# Fitting a minibinder to Caenorhabditis ribonuclease H

This site on Caenorhabditis ribonuclease H poses a mixed chemical problem: exposed backbone needs hydrogen-bond partners, while hydrophobic side chains lie among charges of both signs. A 63-residue minibinder meets this surface with its strands and a helix.

Target sequence: MSQQQQSNFSMDLYTDGAALRNGQNDAKGGWAVVYERNGQIFVSKHYFSWGRQTNNLYELTAIFEAIRIARRIGIRNITIKTDSMYSINAITKWYWNWRKNGWLTRARKSVKNREIIEEIRKSMSDVRYEGGAVKIEYVKAHGQDYLNNLADKNAKLAAYENPIYDYQKYRKYRKIPKDLLE

Starting binder: MKKIYVTSEGYVLMIVVDDDGDIEAYIRPTPSSSEESSDDALEEALERLRFFIRLIRAWARRR

Folding the sequences together gives this model.
Amino acid sequence: MSQQQQSNFSMDLYTDGAALRNGQNDAKGGWAVVYERNGQIFVSKHYFSWGRQTNNLYELTAIFEAIRIARRIGIRNITIKTDSMYSINAITKWYWNWRKNGWLTRARKSVKNREIIEEIRKSMSDVRYEGGAVKIEYVKAHGQDYLNNLADKNAKLAAYENPIYDYQKYRKYRKIPKDLLE
Amino acid sequence: MKKIYVTSEGYVLMIVVDDDGDIEAYIRPTPSSSEESSDDALEEALERLRFFIRLIRAWARRR
């Protein structure tokens, strides 16, 4: 079949983000990406110390990371499953107005999360330019979808495990050559 | 000087932004034994590192 290469490389990826004490100065979060490949379930869960530790930042990060993971595998028809209506609206609806108004809210303040939203949109555009598509679809939280429930569980585990206030205890880092950072 | 930490499969990444805006990056294995490391894990860590460096630079330029 002349089109089976596109159909055979389609993938659904389930994303979730979580932040303990969301909205507070000591919030800490994490994200997860869950997908199935060749009969196996893969889970990627992580955290970082950059930016405000909010559930919205982690929801968006999970979506970007899911696209990056799928692209690295060679998948060009990508479906992201998320229970974050904020992320869906920010990426697919509000983005267009923000581009035109200089990324300002109605209160005339800079849109939060602009940078990661722009990275997501660029990644989606790159996939489209390469002949694929990224779709972001709503999945109901705590429904029957096992992979969505696994993503929710692992995002919360990542948030719980996040040692954001203890990172400086880690020693024995090795420097990465600057030519690898480009 | 700011230190920014990001985890990856089998690694922890540390990004250091000095007062002049120069960026250096560092890597170490995680202490966890529950993850399996591979050549793919190192490449993924570098891709994630480059992503966060791009975000940090974009944020700094738009201030």
């Amino acid at each position: 079949m002349s089109q089976q290469q596109q159909s055979n490389f389609s993938m659904d990826l389930y994303t979730d983000g979580a932040a303990l004490r969301n909205g507070q100065n000591d919030a800490k979060g994490g994200w997860a990406v869950v997908y199935e490949r060749n009969g196996q379930i893969f889970v990627s869960k992580h955290y970082f110390s950059w930016g405000r530790q909010t559930n919205n930042l982690y929801e968006l990060t999970a979506i970007f990371e899911a696209i990056r993971i799928a692209r690295r595998i060679g998948i060009r028809n990508i479906t992201i499953k998320t229970d974050s209506m904020y992320s869906i609206n920010a990426i697919t609806k509000w983005y267009w107005n923000w581009r035109k108004n200089g990324w300002l809210t109605r209160a005339r303040k800079s849109v939060k999360n602009r940078e990661i939203i722009e990275e997501i949109r660029k990644s989606m555009s790159d996939v489209r330019y390469e002949g694929g598509a990224v779709k972001i679809e709503y999945v109901k939280a705590h429904g029957q979808d096992y992979l969505n429930n696994l993503a929710d569980k692992n995002a919360k585990l990542a948030a719980y495990e996040n040692p954001i206030y203890d990172y400086q205890k880690y020693r024995k880092y090795r420097k990465i050559p600057k030519d690898l950072l480009e | 000087m700011k230190k920014i930490y990001v985890t990856s499969e089998g690694y922890v990444l540390m990004i250091v932004v000095d007062d002049d805006g120069d960026i250096e990056a560092y890597i170490r294995p995680t202490p966890s034994s529950s993850e399996e490391s591979s050549d793919d894990a190192l490449e993924e860590a570098l891709e994630r590192l480059r992503f966060f460096i791009r975000l940090i630079r974009a944020w700094a330029r738009r201030r």

All structures and outcomes here are computed, with a prediction of the interface taking the place of an experiment. Each variant is built on, and compared with, the best binder so far, called the template.

## E9->D + M14->R + R48->K

The combination E9->D + M14->R + R48->K ranks far lower than the starting template. Binder E9 rests against target H46, and M14 against target Y173, while R48 engages target W31, H46 and E65. The variant cannot be placed reliably, so its new contacts are unknown and no single substitution can be blamed.

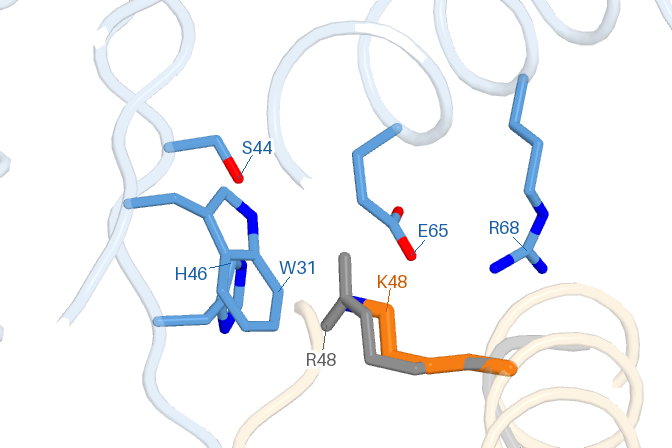
R48->K is shown with the old side chain gray, the new one orange, and target W31, H46, E65 and R68 blue. Throughout, dashed lines are the polar contacts of just the one model drawn; some don't hold up in repeat predictions, and the text doesn't count them.

## F52->L

On its own, F52->L comes out far behind in the prediction. F52 projects from the binder helix onto target F48. Leucine stays hydrophobic but yields no dependable binding geometry, suggesting that the ring's size or flat face matters.

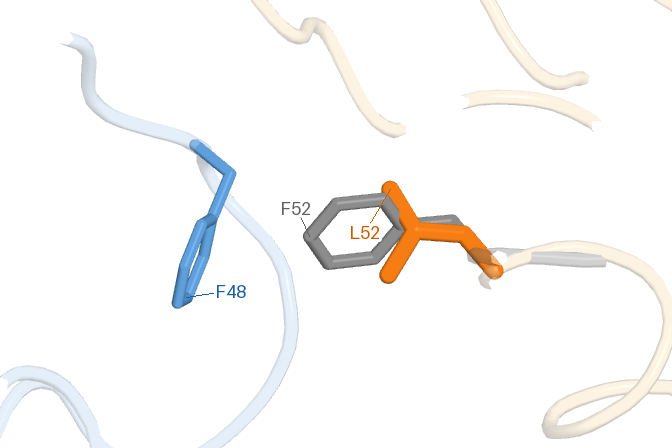
F52->L is overlaid on the template's pose beside target F48.

## S8->A + E9->D + R48->K

With S8->A + E9->D + R48->K, the design ranks much worse. The original residues cluster around target H46: S8 grazes it, E9 leans on it and R48 hydrogen-bonds to it. Changing them together leaves the complex uncertain and their separate effects unresolved.

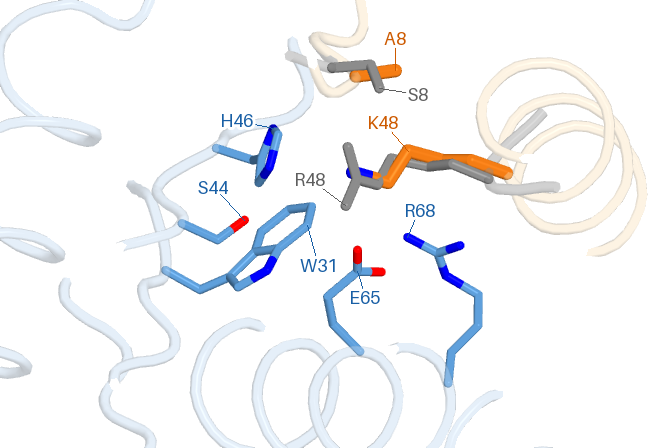
R48->K and S8->A appear with target W31, S44, H46, E65 and R68.

## E44->A + E47->N + F51->L

The helix variant E44->A + E47->N + F51->L falls far behind. Both glutamates form salt bridges with target R68, and E44 also reaches target R72. Binder F51 lies against target F64, I116 and E119. No trustworthy pose emerges; lost charge pairing, reduced hydrophobic bulk or both could be responsible.

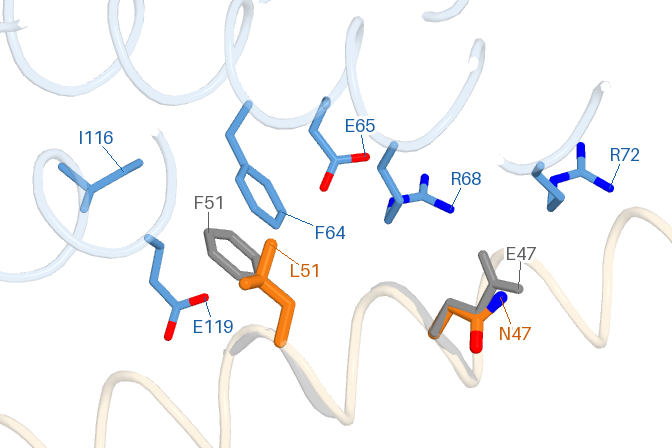
F51->L and E47->N are superimposed on the template's pose near target F64, R68, R72 and I116.

## R48->K

Taken alone, R48->K ranks lower. The binder's arginine lies against target W31, hydrogen-bonds to target H46 and pairs with target E65. Lysine keeps the charge, yet the binder's placement becomes doubtful, so the flat guanidinium group probably contributes shape and hydrogen bonding too.

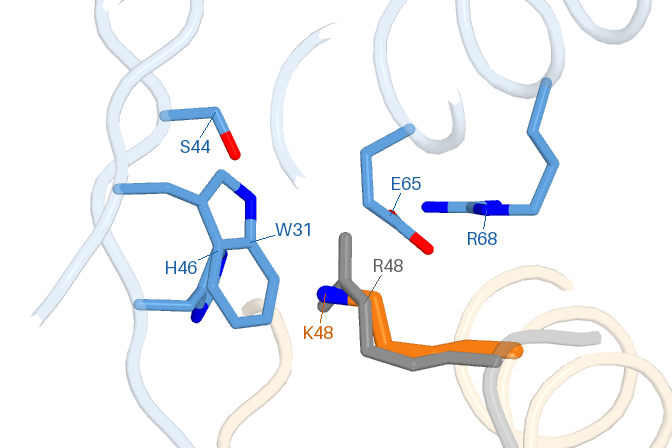
R48->K is drawn among target W31, S44, H46, E65 and R68.

## R48->Y

At the same position, R48->Y ranks far lower. Tyrosine offers a flat surface but cannot form the salt bridge to target E65, and its own contacts remain unclear. Alongside lysine, it suggests that this spot favors both arginine's charge and its geometry.

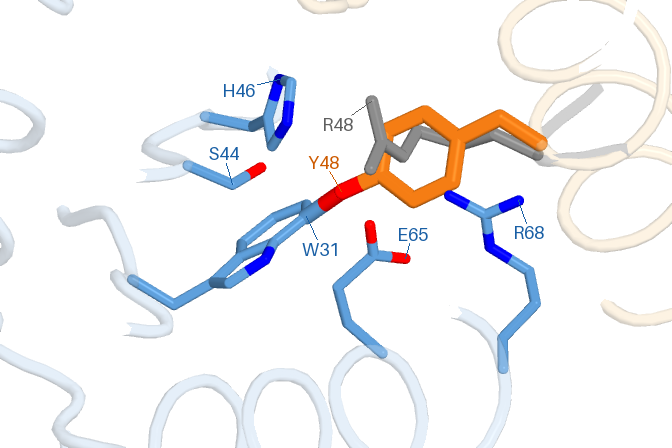
R48->Y is shown with target W31, S44, H46, E65 and R68.

## E9->D + I27->V + A58->P

The variant E9->D + I27->V + A58->P comes out behind. Binder E9 touches target H46, I27 pairs with the backbone of target R174 and contacts target I176, and A58 meets target E115. Valine has less reach and proline can disrupt a helix, but without a reliable pose these explanations stay tentative.

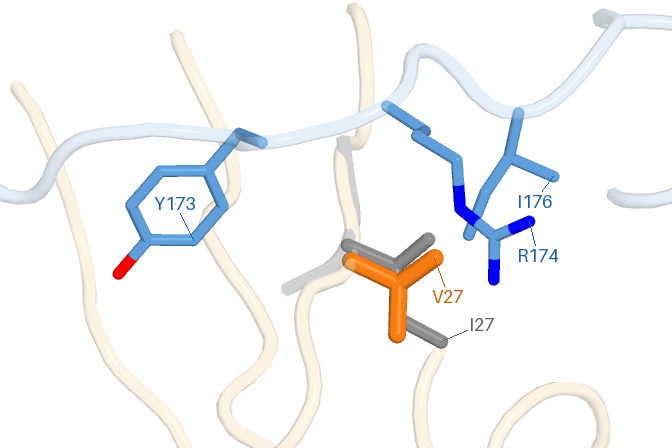
I27->V appears beside target Y173, R174 and I176.

## S8->H + R28->L + L55->Y

Together, S8->H + R28->L + L55->Y rank much worse. Binder R28 contacts target Y170 and Y173 and hydrogen-bonds to the backbone of target R171, which a leucine side chain cannot do. Binder L55 nestles among target W50, E115 and I116, where tyrosine may be too large. Histidine also adds bulk near target H46. The prediction settles on no clear arrangement.

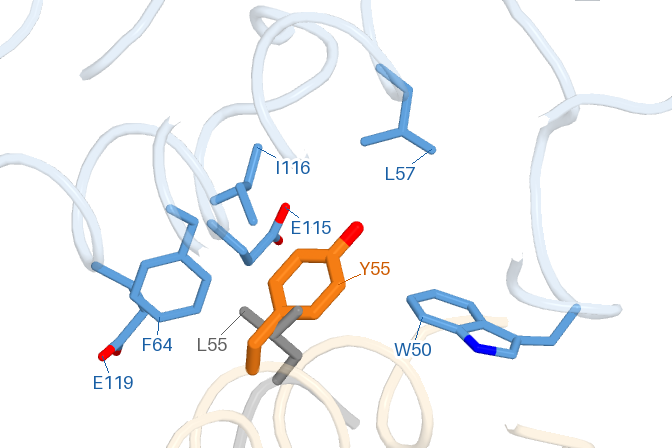
L55->Y is shown among target W50, F64, E115 and I116.

## E24->P + Y26->E + L55->N

Introducing E24->P + Y26->E + L55->N puts the design far behind. On the binder's third strand, E24 forms a salt bridge with target K175, and Y26 lies along target Y173 through K175. The variant, whose position is uncertain, gives up that acid and that ring and turns hydrophobic L55 polar. Any of these could hurt.

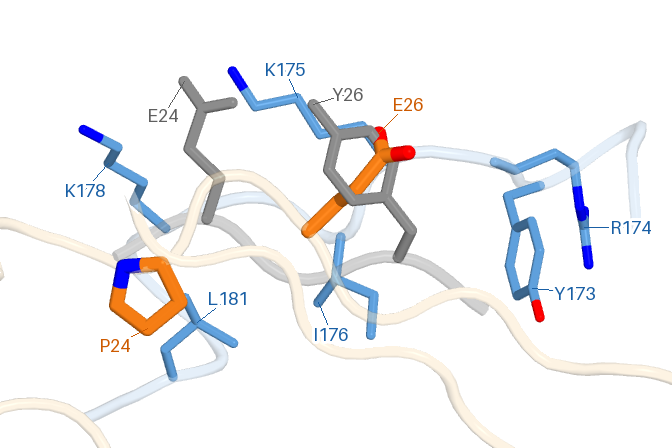
Y26->E and E24->P are laid over the template's pose beside target Y173, R174, K175 and I176.

## R50->I

The single substitution R50->I ranks far worse. From the binder helix, R50 hydrogen-bonds to the backbone of target L180 and E182 and rests on target L181. Isoleucine's side chain cannot donate such bonds, and losing this hold on the target's tail may explain why no convincing complex results.

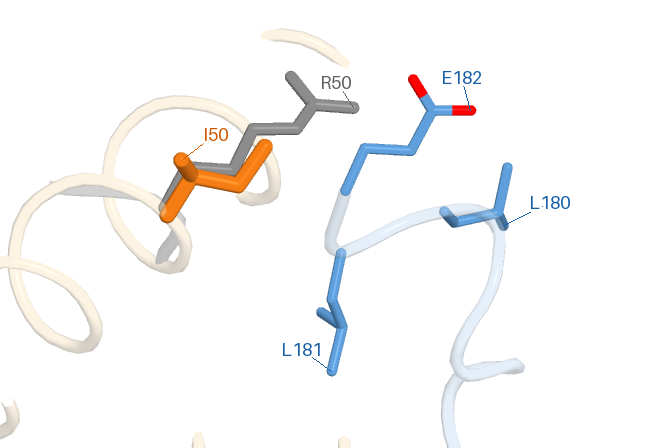
R50->I is drawn with target L180, L181 and E182.

## S8->A + E9->D + D22->E

The set S8->A + E9->D + D22->E ranks higher and becomes the template. In the binder loop, D9 hydrogen-bonds to target H46, which E9 only leaned against, while A8 still just brushes it. Binder E22 makes a glancing contact with target K178, where D22 had no steady partner, and L49 gains contact with target I176.

The shorter acid may suit the histidine better, but it cannot take sole credit. S8->A + E9->D also appeared in a much worse variant with R48->K, so context seems to matter.

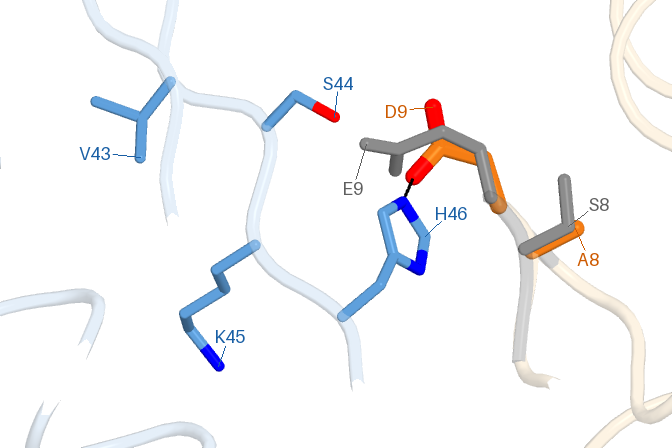
E9->D and S8->A appear alongside target V43, S44, K45 and H46.

## D9->N

Against the new template, D9->N comes out far behind. Asparagine is about the size of the aspartate that bonds to target H46, but it is neutral and trades an acceptor oxygen for a donor group. The pose becomes unreliable, suggesting that the carboxylate itself matters.

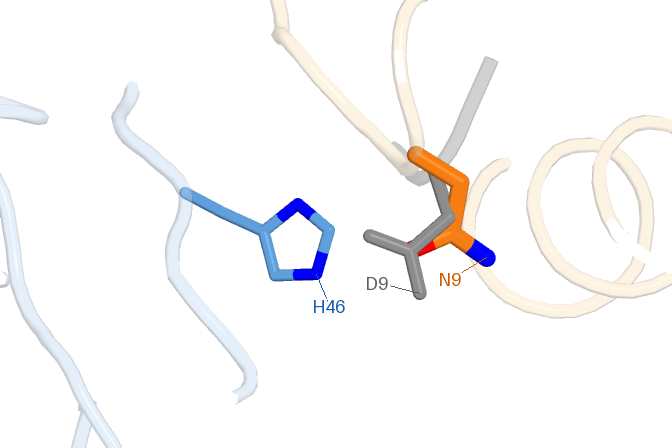
D9->N is shown next to target H46.

## T7->S

The substitution T7->S comes out far ahead in the prediction and is carried forward. On the binder's first strand, serine keeps threonine's hydrogen bonds to target H46 and the backbone of target Y47, although it no longer packs against the histidine. Elsewhere, binder R50 gains a hydrogen bond to the backbone of target E182, F52 gains contact with target W50, and Y5 loses its packing against target S49.

Removing the methyl group may let the binder seat better, though these modest shifts do not fully explain so large a gain.

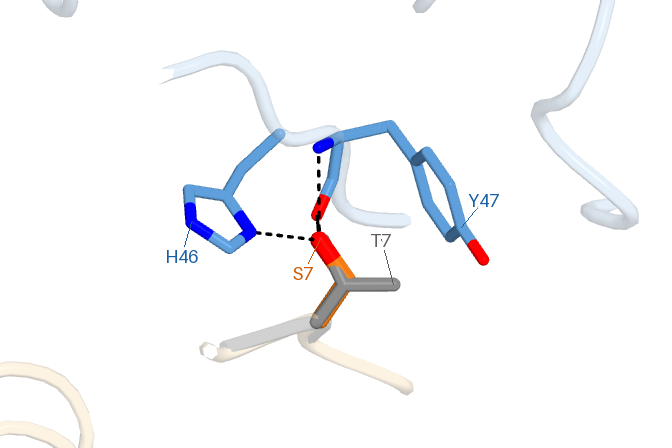
T7->S is drawn beside target H46 and Y47.

## V6->E + E44->L + L49->M

Built on the S7 template, V6->E + E44->L + L49->M ranks much lower. Binder V6 contacts target F48, E44 pairs with target R68 and R72, and L49 touches target I176. The new contacts cannot be read with confidence, but putting charge on a hydrophobic patch while removing it beside the arginines is plausibly costly.

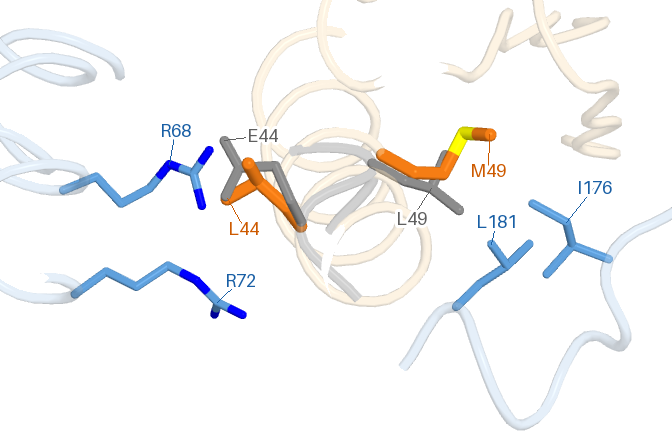
E44->L and L49->M appear with target R68, R72, I176 and L181.

## A25->F + E44->M + R50->D

The variant A25->F + E44->M + R50->D ranks far worse. Binder A25 pairs backbone to backbone with target I176 and lies close to target L181, perhaps leaving no room for a ring. Methionine forfeits the salt bridges of binder E44, and aspartate cannot replace R50 as a donor to the target's tail. No firm pose separates these possibilities.

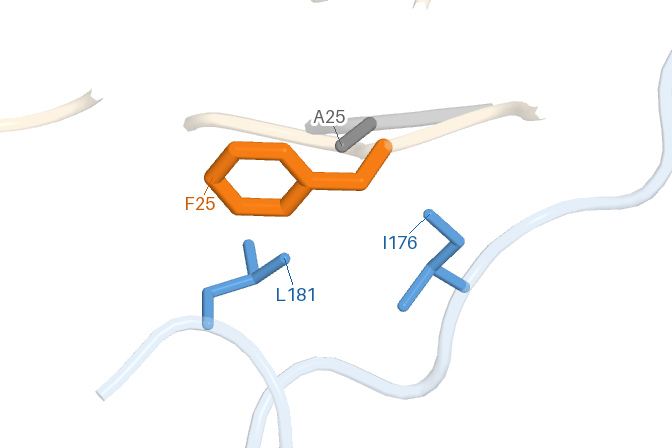
A25->F is superimposed on the template's pose near target I176 and L181.

## Y5->E + D9->Y + E47->D

Combining Y5->E + D9->Y + E47->D leaves the design far behind. It removes the ring lying against target Y167, replaces the carboxylate at target H46, and shortens an acid that reaches target R68 and R72. The binding mode is unresolved, although D9->N suggests that losing the loop's acid could be enough.

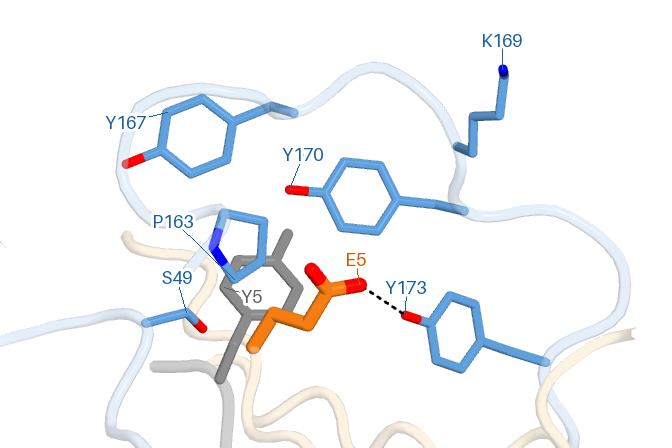
Y5->E is shown with target S49, Y167, Y170 and Y173.

## Y5->W + Y26->N + R57->K

With Y5->W + Y26->N + R57->K, the design ranks lower. Binder W5 preserves tyrosine's contacts with target S49 and Y167. Binder N26 still touches target Y173 but loses target R174 and K175, and K57 drops arginine's salt bridge to target E182. Binder R28 and R50 also lose hydrogen bonds. These losses apparently outweigh the gains, which include a salt bridge from binder E22 to target K178.

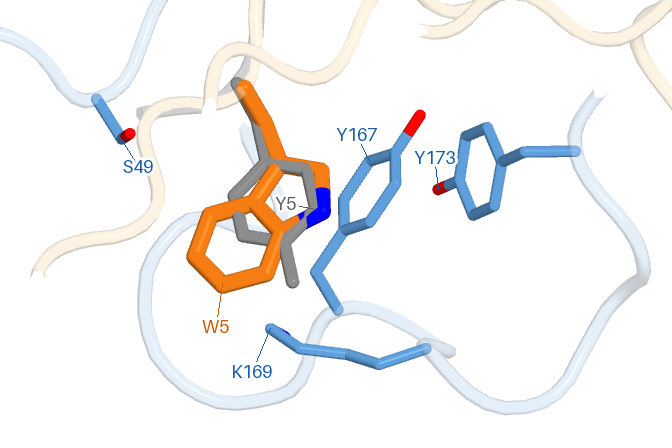
Y5->W appears among target S49, Y167, K169 and Y173.

## M14->P

By itself, M14->P ranks far lower. M14 reaches from the binder's second strand to target Y173. Proline lacks both that reach and a backbone NH, so it may damage the sheet as well as the contact. The variant has no well-defined placement.

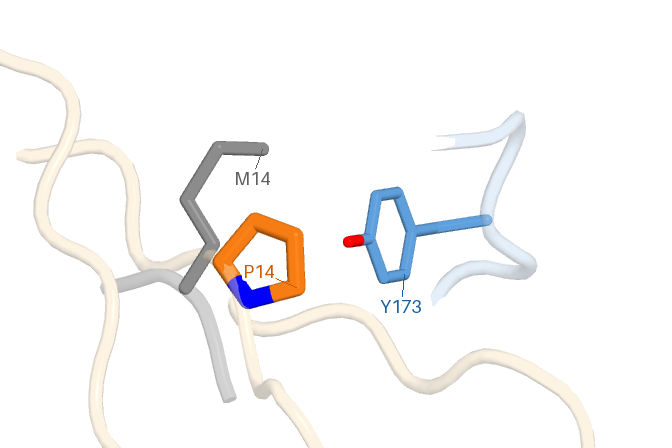
M14->P is drawn beside target Y173.

## The resulting design: T7->S + S8->A + E9->D + D22->E

The best design carries T7->S + S8->A + E9->D + D22->E. It ranks far higher than the start, and its interface is predicted with confidence.

Final binder: MKKIYVSADGYVLMIVVDDDGEIEAYIRPTPSSSEESSDDALEEALERLRFFIRLIRAWARRR

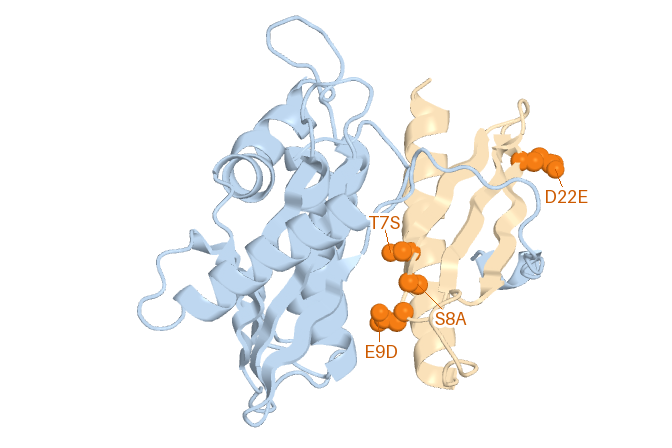
The whole complex shows the target in pale blue and the binder in pale orange, with side chains that differ from the start as orange spheres.

## What this target wants

The predictions favor binder strands that pair with the target's backbone: Y5 and S7 with target S49 and Y47, and A25 and I27 with target I176 and R174. Around target H46, they prefer serine over threonine at binder position 7, an acid at 9 and arginine at 48.

On the binder helix, they favor an aromatic F52 against target F48 and W50, and a hydrogen-bond donor, R50, at the target's tail. The best design also keeps hydrophobic F51 and L55, aromatic Y26, and acidic E44 and E47 facing target R68 and R72, although these positions were changed only in combinations.

The predictions argue against proline in the strands or helix, polar groups at hydrophobic contacts, and removing the partners of the target's charges. Even conservative substitutions need care, since R48->K, F52->L and D9->N each rank lower on their own.